# Fitting a nanobody to a site of mixed charge and grease

How does a binder cover a surface where oily side chains lie among charges of both signs? It has to bury the hydrophobic parts without cutting charged groups off from water and leaving them unpaired. That is the problem posed by this site on a DUF5318 domain-containing protein from Corynebacterium, explored here through a ranked series of nanobody mutants. Every structure and outcome below is computed, and none is measured.

Target sequence: MQRKVMRADGVLGYTREAIVPIVTGVSWTETRNHQLDRQRLLAEYRRGDISSEELRQSSRRLIDAADFHGEPQDRPCPLCGKRTLKNVIWIFGDNLGKIAGTARSRREVEALAETYGDITAHIVEVCVHCRWNVLLREMLVRVGSGTSKPRVEEK

Starting nanobody: QVQLVESGGGMVQPGGSLRLSCAASGFTFRNTFMSWVRRAPGKGPEWVSTILGDGSYAYYADSVKGRFTISRDNAKNTLYLQMNSLKPEDTALYYCARANVVGLHVDDLRHWGQGTQVTVSS

In silico complex, binder last:
């Protein structure tokens, strides 16, 4: 009946359904942070070392993915100033075959990790208006045991 | 103007090695993901490998993983592909291309070079 959410029974008899919520075993761990790379790129743009056209290179696939899967952001685009930024999750992994290099929702990534094993997720900032994009973070998405706690480290 | 010029191809026996180079100009190389793509006779393009702008990570097609190594020298604006343990199936015209930040599909690649021929046969 229970989808192994009761696997935590072996940990503590007290962690049965009544006391502590059973957490599924999918975790998201940051493996790289690219914010300094983003800052450097924008500084080069402000100095005139890189043109805006070089930075506005989102493919149609990336723009369509941002429109469909993107999570709106509260800050303006650093190039065009409009409030059109989205964060998109792109997935990679040797075991993903043809679905590597595609955009997915968080729930889809978790489901795919249960099917295919570990997934590398790139969090990409995209402006759907002016086609700015940059890699923000890399995350490892992993299926753990039913007793593990998928708490991401707080920022 | 963007230019990508591939070199280093040739004929080699199975099990042999080749190192391909791609000279880039006309864009800010260090900020661009770069890819290798190949086109075997009678087939469409096949993505081979992609490397991040700073060279910190690389991704490979299953068919070449463990045998090929992509690398870059951002000071020389040059992309490389070291190909070891070559097989007849690796026979193809090899291109380098600019990629966006997600460039594991040929549809995400721009500004292809002219290609360099690799032929693996006894």
């Amino acid at each position: 009946m229970q989808r192994k959410v009761m696997r935590a029974d072996g940990v503590l008899g007290y962690t049965r359904e009544a006391i502590v919520p059973i957490v599924t075993g999918v975790s998201w761990t940051e493996t790289r942070n690219h914010q300094l790379d983003r800052q450097r790129l924008l500084a080069e743009y402000r100095r005139g070392d890189i043109s805006s056209e070089e930075l506005r290179q989102s493919s149609r696939r990336l723009i369509d993915a941002a429109d469909f899967h993107g999570e709106p952001q509260d800050r303006p685009c650093p190039l065009c100033g409009k409030r059109t930024l989205k964060n998109v999750i792109w997935i990679f992994g040797d075991n993903l075959g043809k679905i590597a290099g595609t955009a997915r929702s968080r729930r889809e990534v978790e489901a795919l990790a249960e099917t295919y094993g570990d997934i590398t997720a790139h969090i990409v900032e995209v402006c759907v208006h002016c086609r700015w994009n940059v890699l923000l973070r890399e995350m490892l998405v992993r299926v753990g045991s039913g007793t593990s706690k998928p708490r991401v480290e707080e920022k | 103007q963007v230019q990508l010029v591939e070199s280093g191809g040739g004929m080699v026996q199975p099990g042999g090695s080749l190192r391909l180079s791609c000279a880039a100009s006309g864009f800010t190389f260090r900020n661009t993901f770069m890819s290798w793509v190949r086109r075997a006779p009678g087939k469409g393009p096949e993505w081979v490998s992609t490397i991040l702008g700073d060279g910190s990570y690389a991704y490979y097609a299953d068919s070449v993983k463990g045998r090929f190594t992509i690398s870059r020298d951002n000071a020389k604006n040059t992309l490389y592909l070291q190909m070891n343990s070559l097989k007849p199936e690796d026979t193809a015209l090899y291109y380098c291309a600019r990629a966006n930040v997600v460039g594991l599909h040929v549809d995400d690649l721009r500004h292809w070079g002219q290609g360099t021929q690799v032929t693996v046969s006894s």

Residues are numbered sequentially along each chain, without an antibody numbering scheme. Every change is made in the nanobody, and each mutant is compared with the template, meaning the best design so far.

## 1. What happens with Y57S+D108Y?

In the starting design, Y57 in CDR2 rests against the target's E138. D108 in CDR3 hydrogen-bonds to the target's S59 and forms a salt bridge with its R61.

The mutant ranks far lower, and the template stays. No reliable bound arrangement emerges, so there are no new contacts to inspect. Losing the charge pair at 108 is a plausible cause, but this mutant cannot separate the two changes.

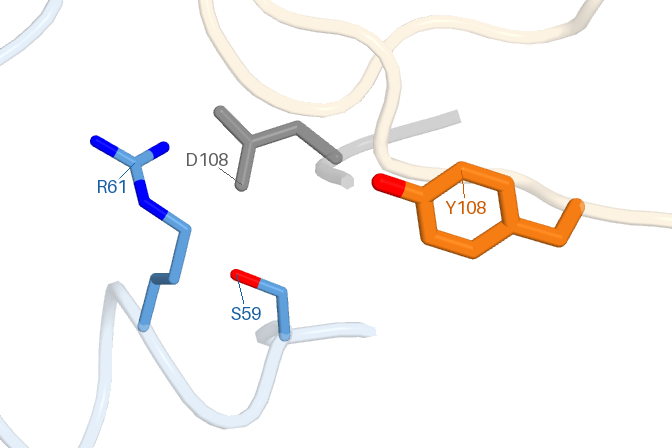
D108Y, laid onto the earlier design's pose, with the old side chain in gray, the new one in orange and target residues S59 and R61 in blue. The close-ups each come from a single predicted structure, whose polar contacts are dashed; the discussion ignores those that don't recur across predictions.

## 2. How does Y57R fare?

The tyrosine lying against the target's E138 now becomes arginine. This is expected to enhance affinity, and the mutant becomes the template.

R57 forms a salt bridge with E138, and elsewhere the binder's N31 gains a hydrogen bond to the target's E44. A carboxylate probably prefers a direct polar partner to a ring that merely leans on it.

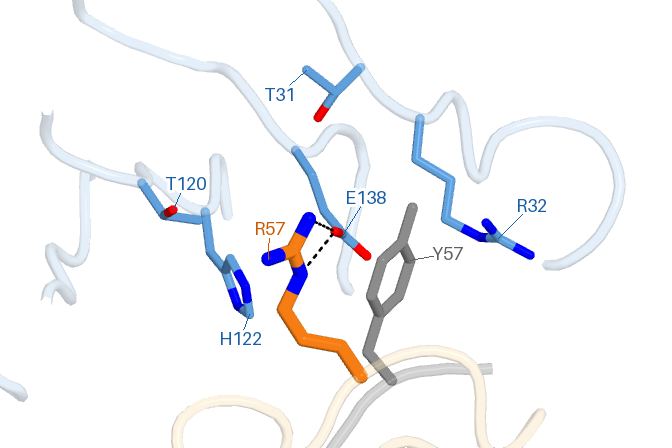
Y57R with target residues R32, T120, H122 and E138.

## 3. What does N31L+H105Y do?

N31 in CDR1 touches the target's L41 and hydrogen-bonds to its E44, while H105 in CDR3 lies against the target's R61. Replacing both is predicted to be very harmful, and neither change is kept.

L31 touches the target's D37 and L41 but cannot bond to E44, and Y105 still meets R61. The salt bridge from framework residue K65 to the target's D94 also disappears. These polar losses may contribute, though the blame cannot be assigned to either change.

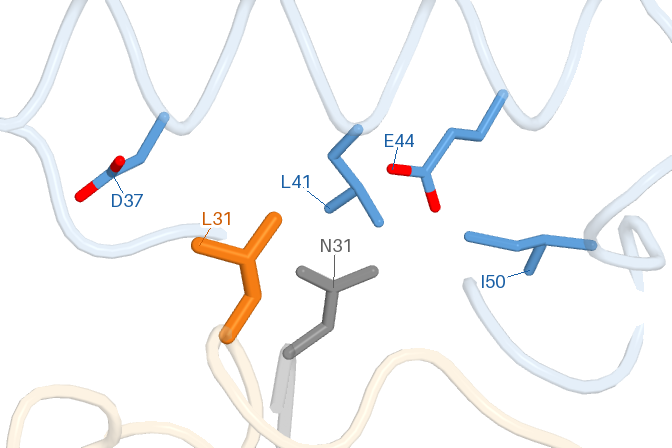
N31L with target residues D37, L41, E44 and I50.

## 4. What comes of the prolines in D54P+V102P?

D54 in CDR2 pairs with the target's R32, while also sitting near the like charge of its D37. V102 in CDR3 leans on the target's W90. The mutant ranks lower and is set aside.

P54 only grazes R32, while P102 contacts the target's W90 and F92. The binder's N31 and N100 lose their hydrogen bonds to the target's E44 and S59, respectively. The missing salt bridge could be responsible, as could the constraint that proline places on either loop.

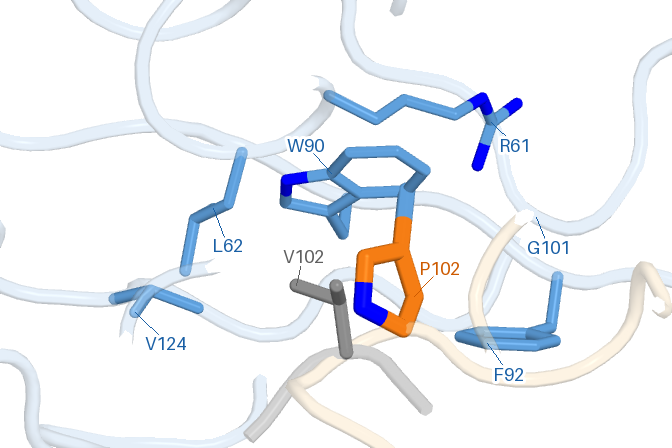
V102P with target residues L62, W90, F92 and V124.

## 5. What is the effect of N31Y?

N31, in contact with the target's L41 and hydrogen-bonded to its E44, becomes tyrosine. The change is expected to enhance affinity greatly, and it joins R57 in the template.

Y31 keeps the hydrogen bond and spreads across the target's L41, E44 and I50. The binder's V102 also gains contact with the target's L62. Tyrosine seems to suit both sides of this patch's chemistry, with a ring to cover nonpolar surface and a hydroxyl that can serve a carboxylate.

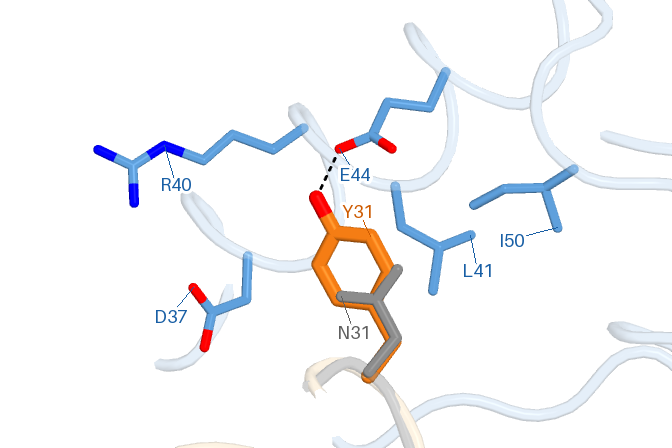
N31Y with target residues R40, L41, E44 and I50.

## 6. How does Y31M compare?

Methionine replaces the tyrosine that covers the target's L41, E44 and I50. The mutant ranks lower, so Y31 stays.

M31 touches the target's D37 and L41 but gives up I50 and the bond to E44, much as leucine does. Hydrophobic bulk alone appears to be a poor substitute for a ring with a polar tip.

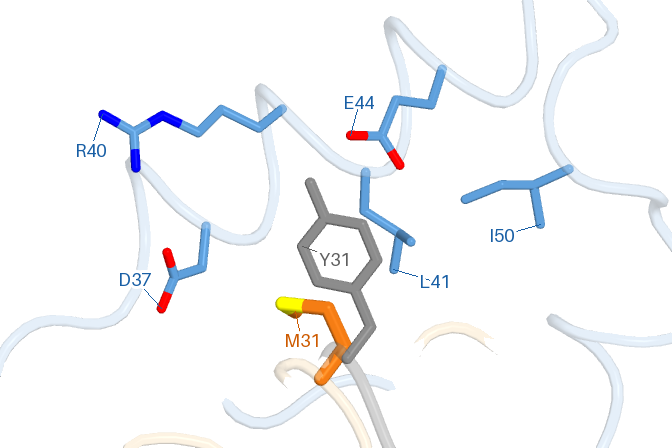
Y31M with target residues D37, L41, E44 and I50.

## 7. What does a ring do in L104F?

L104 in CDR3 sits against the target's F92. Exchanging it for phenylalanine is predicted to be harmless but no help, and the template keeps leucine.

F104 meets the same F92 and finds no new partner. Apparently an aliphatic side chain serves this contact as well as an aromatic one.

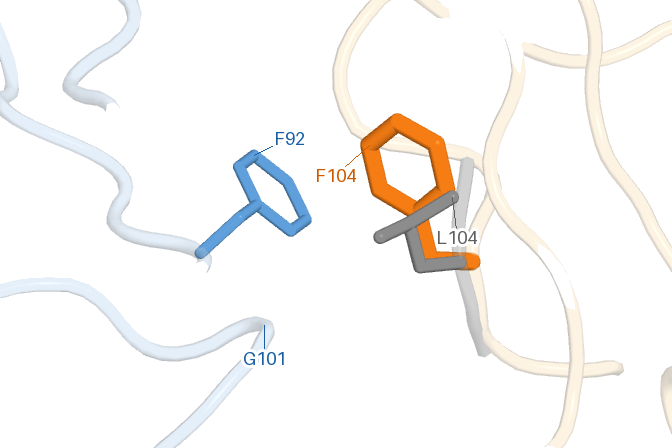
L104F with target residues F92 and G101.

## 8. What follows from R30N?

R30 in CDR1 forms a salt bridge with the target's E44. Substituting the shorter, neutral asparagine is expected to reduce affinity, and R30 is retained.

N30 makes no lasting contact with the target. Arginine's reach and positive charge are the likely reasons it can engage this helix.

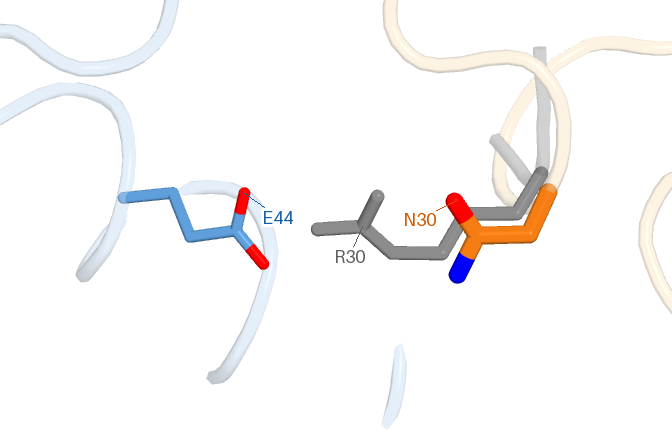
R30N with target residue E44.

## 9. Where does Y31A rank?

Alanine removes the ring that lies over the target's L41, E44 and I50, along with its hydroxyl. The mutant ranks lower, and the template is unchanged.

A31 only brushes L41, and the binder's R30 now sits near the like charge of the target's R40. A methyl group is presumably too small to cover the patch, and it offers E44 no hydrogen bond.

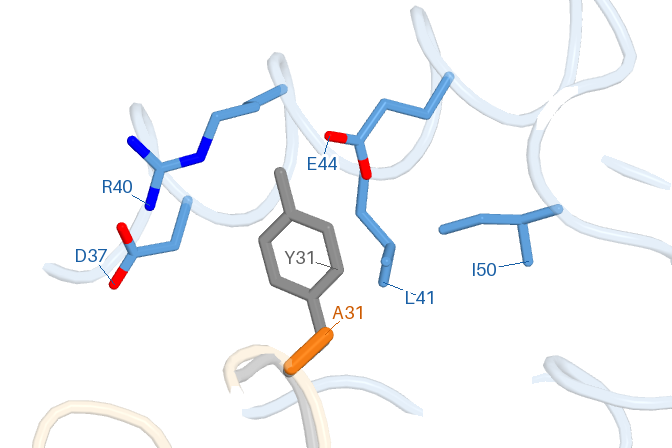
Y31A with target residues R40, L41, E44 and I50.

## 10. What happens with R57S?

R57, the salt-bridge partner of the target's E138, is shortened to serine. The mutant ranks about level with the template, which keeps R57.

S57 hydrogen-bonds to E138. Some contacts lapse elsewhere, including the salt bridge from the binder's D54 to the target's R32, while the binder's D108 settles against the target's R61. Since arginine outranks tyrosine and serine matches arginine, a polar bond to E138 may matter more than charge. This also casts suspicion on D108Y in the first mutant, although the template differs.

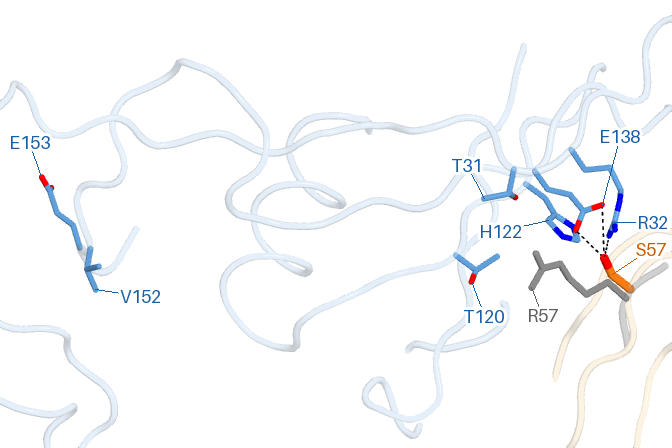
R57S with target residues R32, T120, H122 and E138.

## 11. How does T28R fare?

T28 in CDR1 touches the target's I50 and hydrogen-bonds to its E54 through both backbone and side chain. Arginine here is predicted to be harmful and is not carried forward.

R28 keeps the I50 contact and the backbone bond, and adds a salt bridge with the target's E44, but the side-chain bond to E54 is gone. E44 already has partners in the binder's R30 and Y31, so another may not repay that loss.

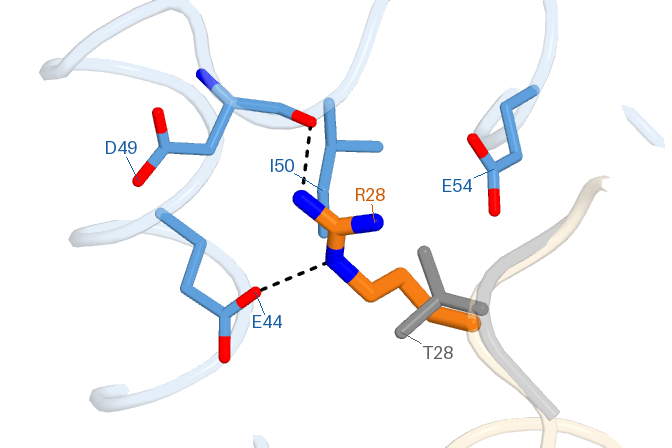
T28R with target residues E44, D49, I50 and E54.

## 12. What does D107H do?

D107 in CDR3 makes only glancing contact with the target's S59 and R61. With histidine in its place the design ranks lower, so aspartate stays.

H107 just skims S59, and the binder's T28 loses contact with the target's I50. The local contacts do not explain the result, though a negative charge near R61 might help from a distance.

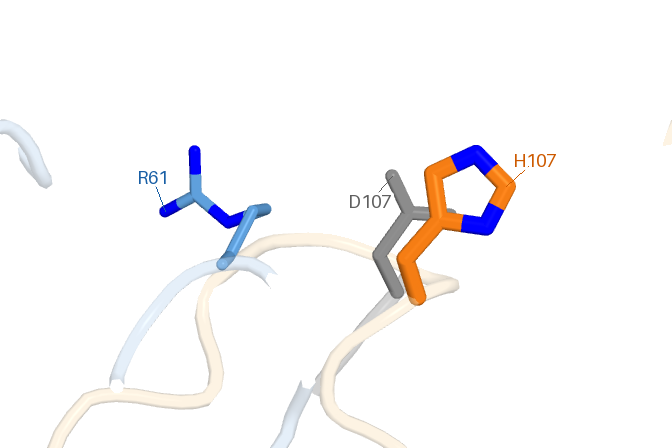
D107H with target residue R61.

## 13. What is the effect of T28H+D108L?

T28 engages the target's I50 and E54, while D108 bonds to the target's S59 and pairs with its R61. Together the changes are expected to reduce affinity, and both are dropped.

H28 preserves threonine's contacts and adds a hydrogen bond to the backbone of the target's D49. L108 lies against the target's R61 and W90, but the salt bridge is gone, and S59 loses its bonds to binder positions 100 and 108. Those polar losses plausibly outweigh the new packing, though neither change is tested alone.

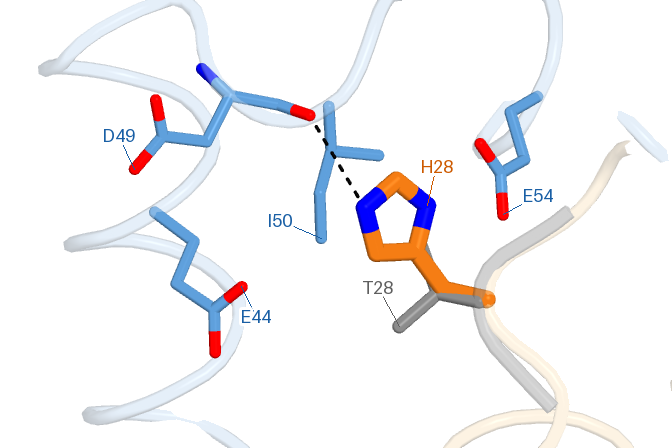
T28H with target residues D49, I50 and E54.

## 14. What comes of G53H+L104I?

G53 in CDR2 has no stable contact with the target, and L104 rests on the target's F92. The pair of changes is predicted to be helpful, and both enter the template.

H53 lies against the target's H34 and hydrogen-bonds to its D37. I104 keeps F92 and also reaches the target's G101. Filling an unused space with a polar ring could help, as could the different branching of isoleucine, so the credit belongs to the pair.

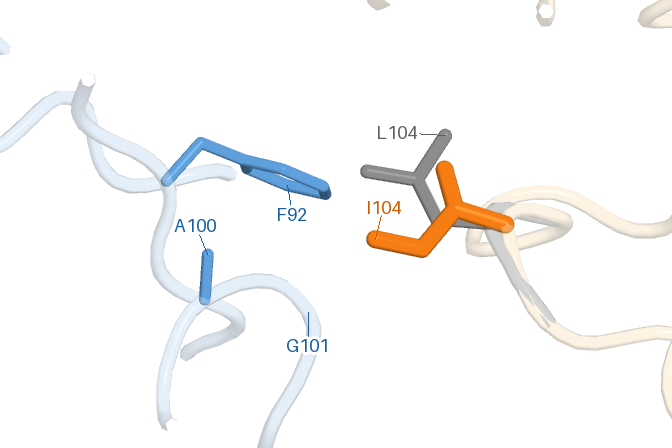
L104I with target residues F92, A100 and G101.

## 15. How does F27I+V101T compare?

F27 in CDR1 leans on the target's E54. V101 in CDR3 nestles among the target's V124, N133 and V134, with a backbone hydrogen bond to N133. The mutant is expected to leave affinity about the same, and the template stands.

I27 hardly reaches E54, T101 contacts the target's L62 instead, and the binder's L52 loses touch with the target's L135. The contacts do not show why these losses cost so little.

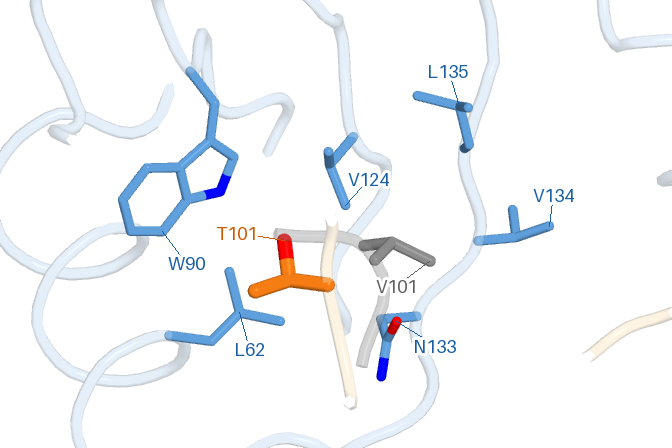
V101T with target residues L62, V124, N133 and V134.

## What this target wants from a binder

The best design overall is mutant 14, which carries N31Y+G53H+Y57R+L104I. It ranks far higher than the start, and its interface is predicted with confidence.

Final nanobody: QVQLVESGGGMVQPGGSLRLSCAASGFTFRYTFMSWVRRAPGKGPEWVSTILHDGSRAYYADSVKGRFTISRDNAKNTLYLQMNSLKPEDTALYYCARANVVGIHVDDLRHWGQGTQVTVSS

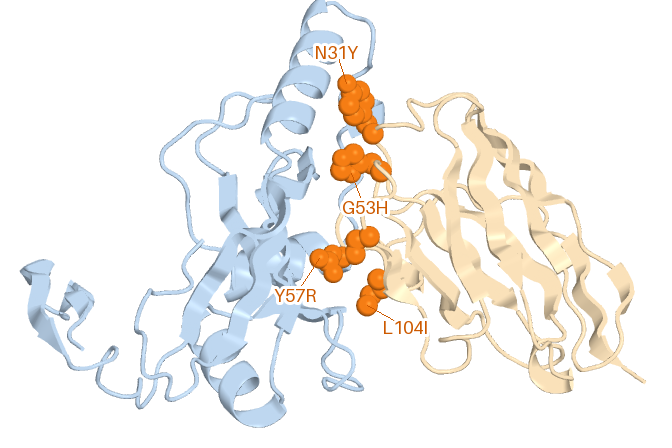
The whole final complex, with the target in pale blue, the binder in pale orange and the side chains that differ from the start as orange spheres.

The predictions favor side chains that cover nonpolar surface while giving nearby charges a partner. The clearest case is tyrosine at binder position 31, which spans the target's L41 and I50 and bonds to its E44. Asparagine, methionine and alanine all rank below it. Nearby in CDR1, the predictions prefer arginine at 30 to reach E44, and threonine over arginine at 28 to bond with the target's E54.

In CDR2, they favor a polar partner for the target's E138 at position 57, where arginine and serine both serve. Histidine at 53 is favored in combination with isoleucine at 104 in CDR3. The binder's Y59, V102 and I104 cover the target's aromatic W90 and F92 in the modelled complex, though a ring at 104 adds nothing over leucine.

Near the target's S59 and R61, the predictions favor keeping the binder's D107 and probably D108, although the evidence for D108 comes only from paired changes. They also weigh against prolines at 54 and 102 together, and strongly against N31L+H105Y. Across the series, extra packing or an added charge is a poor predicted trade when it costs an established polar bond.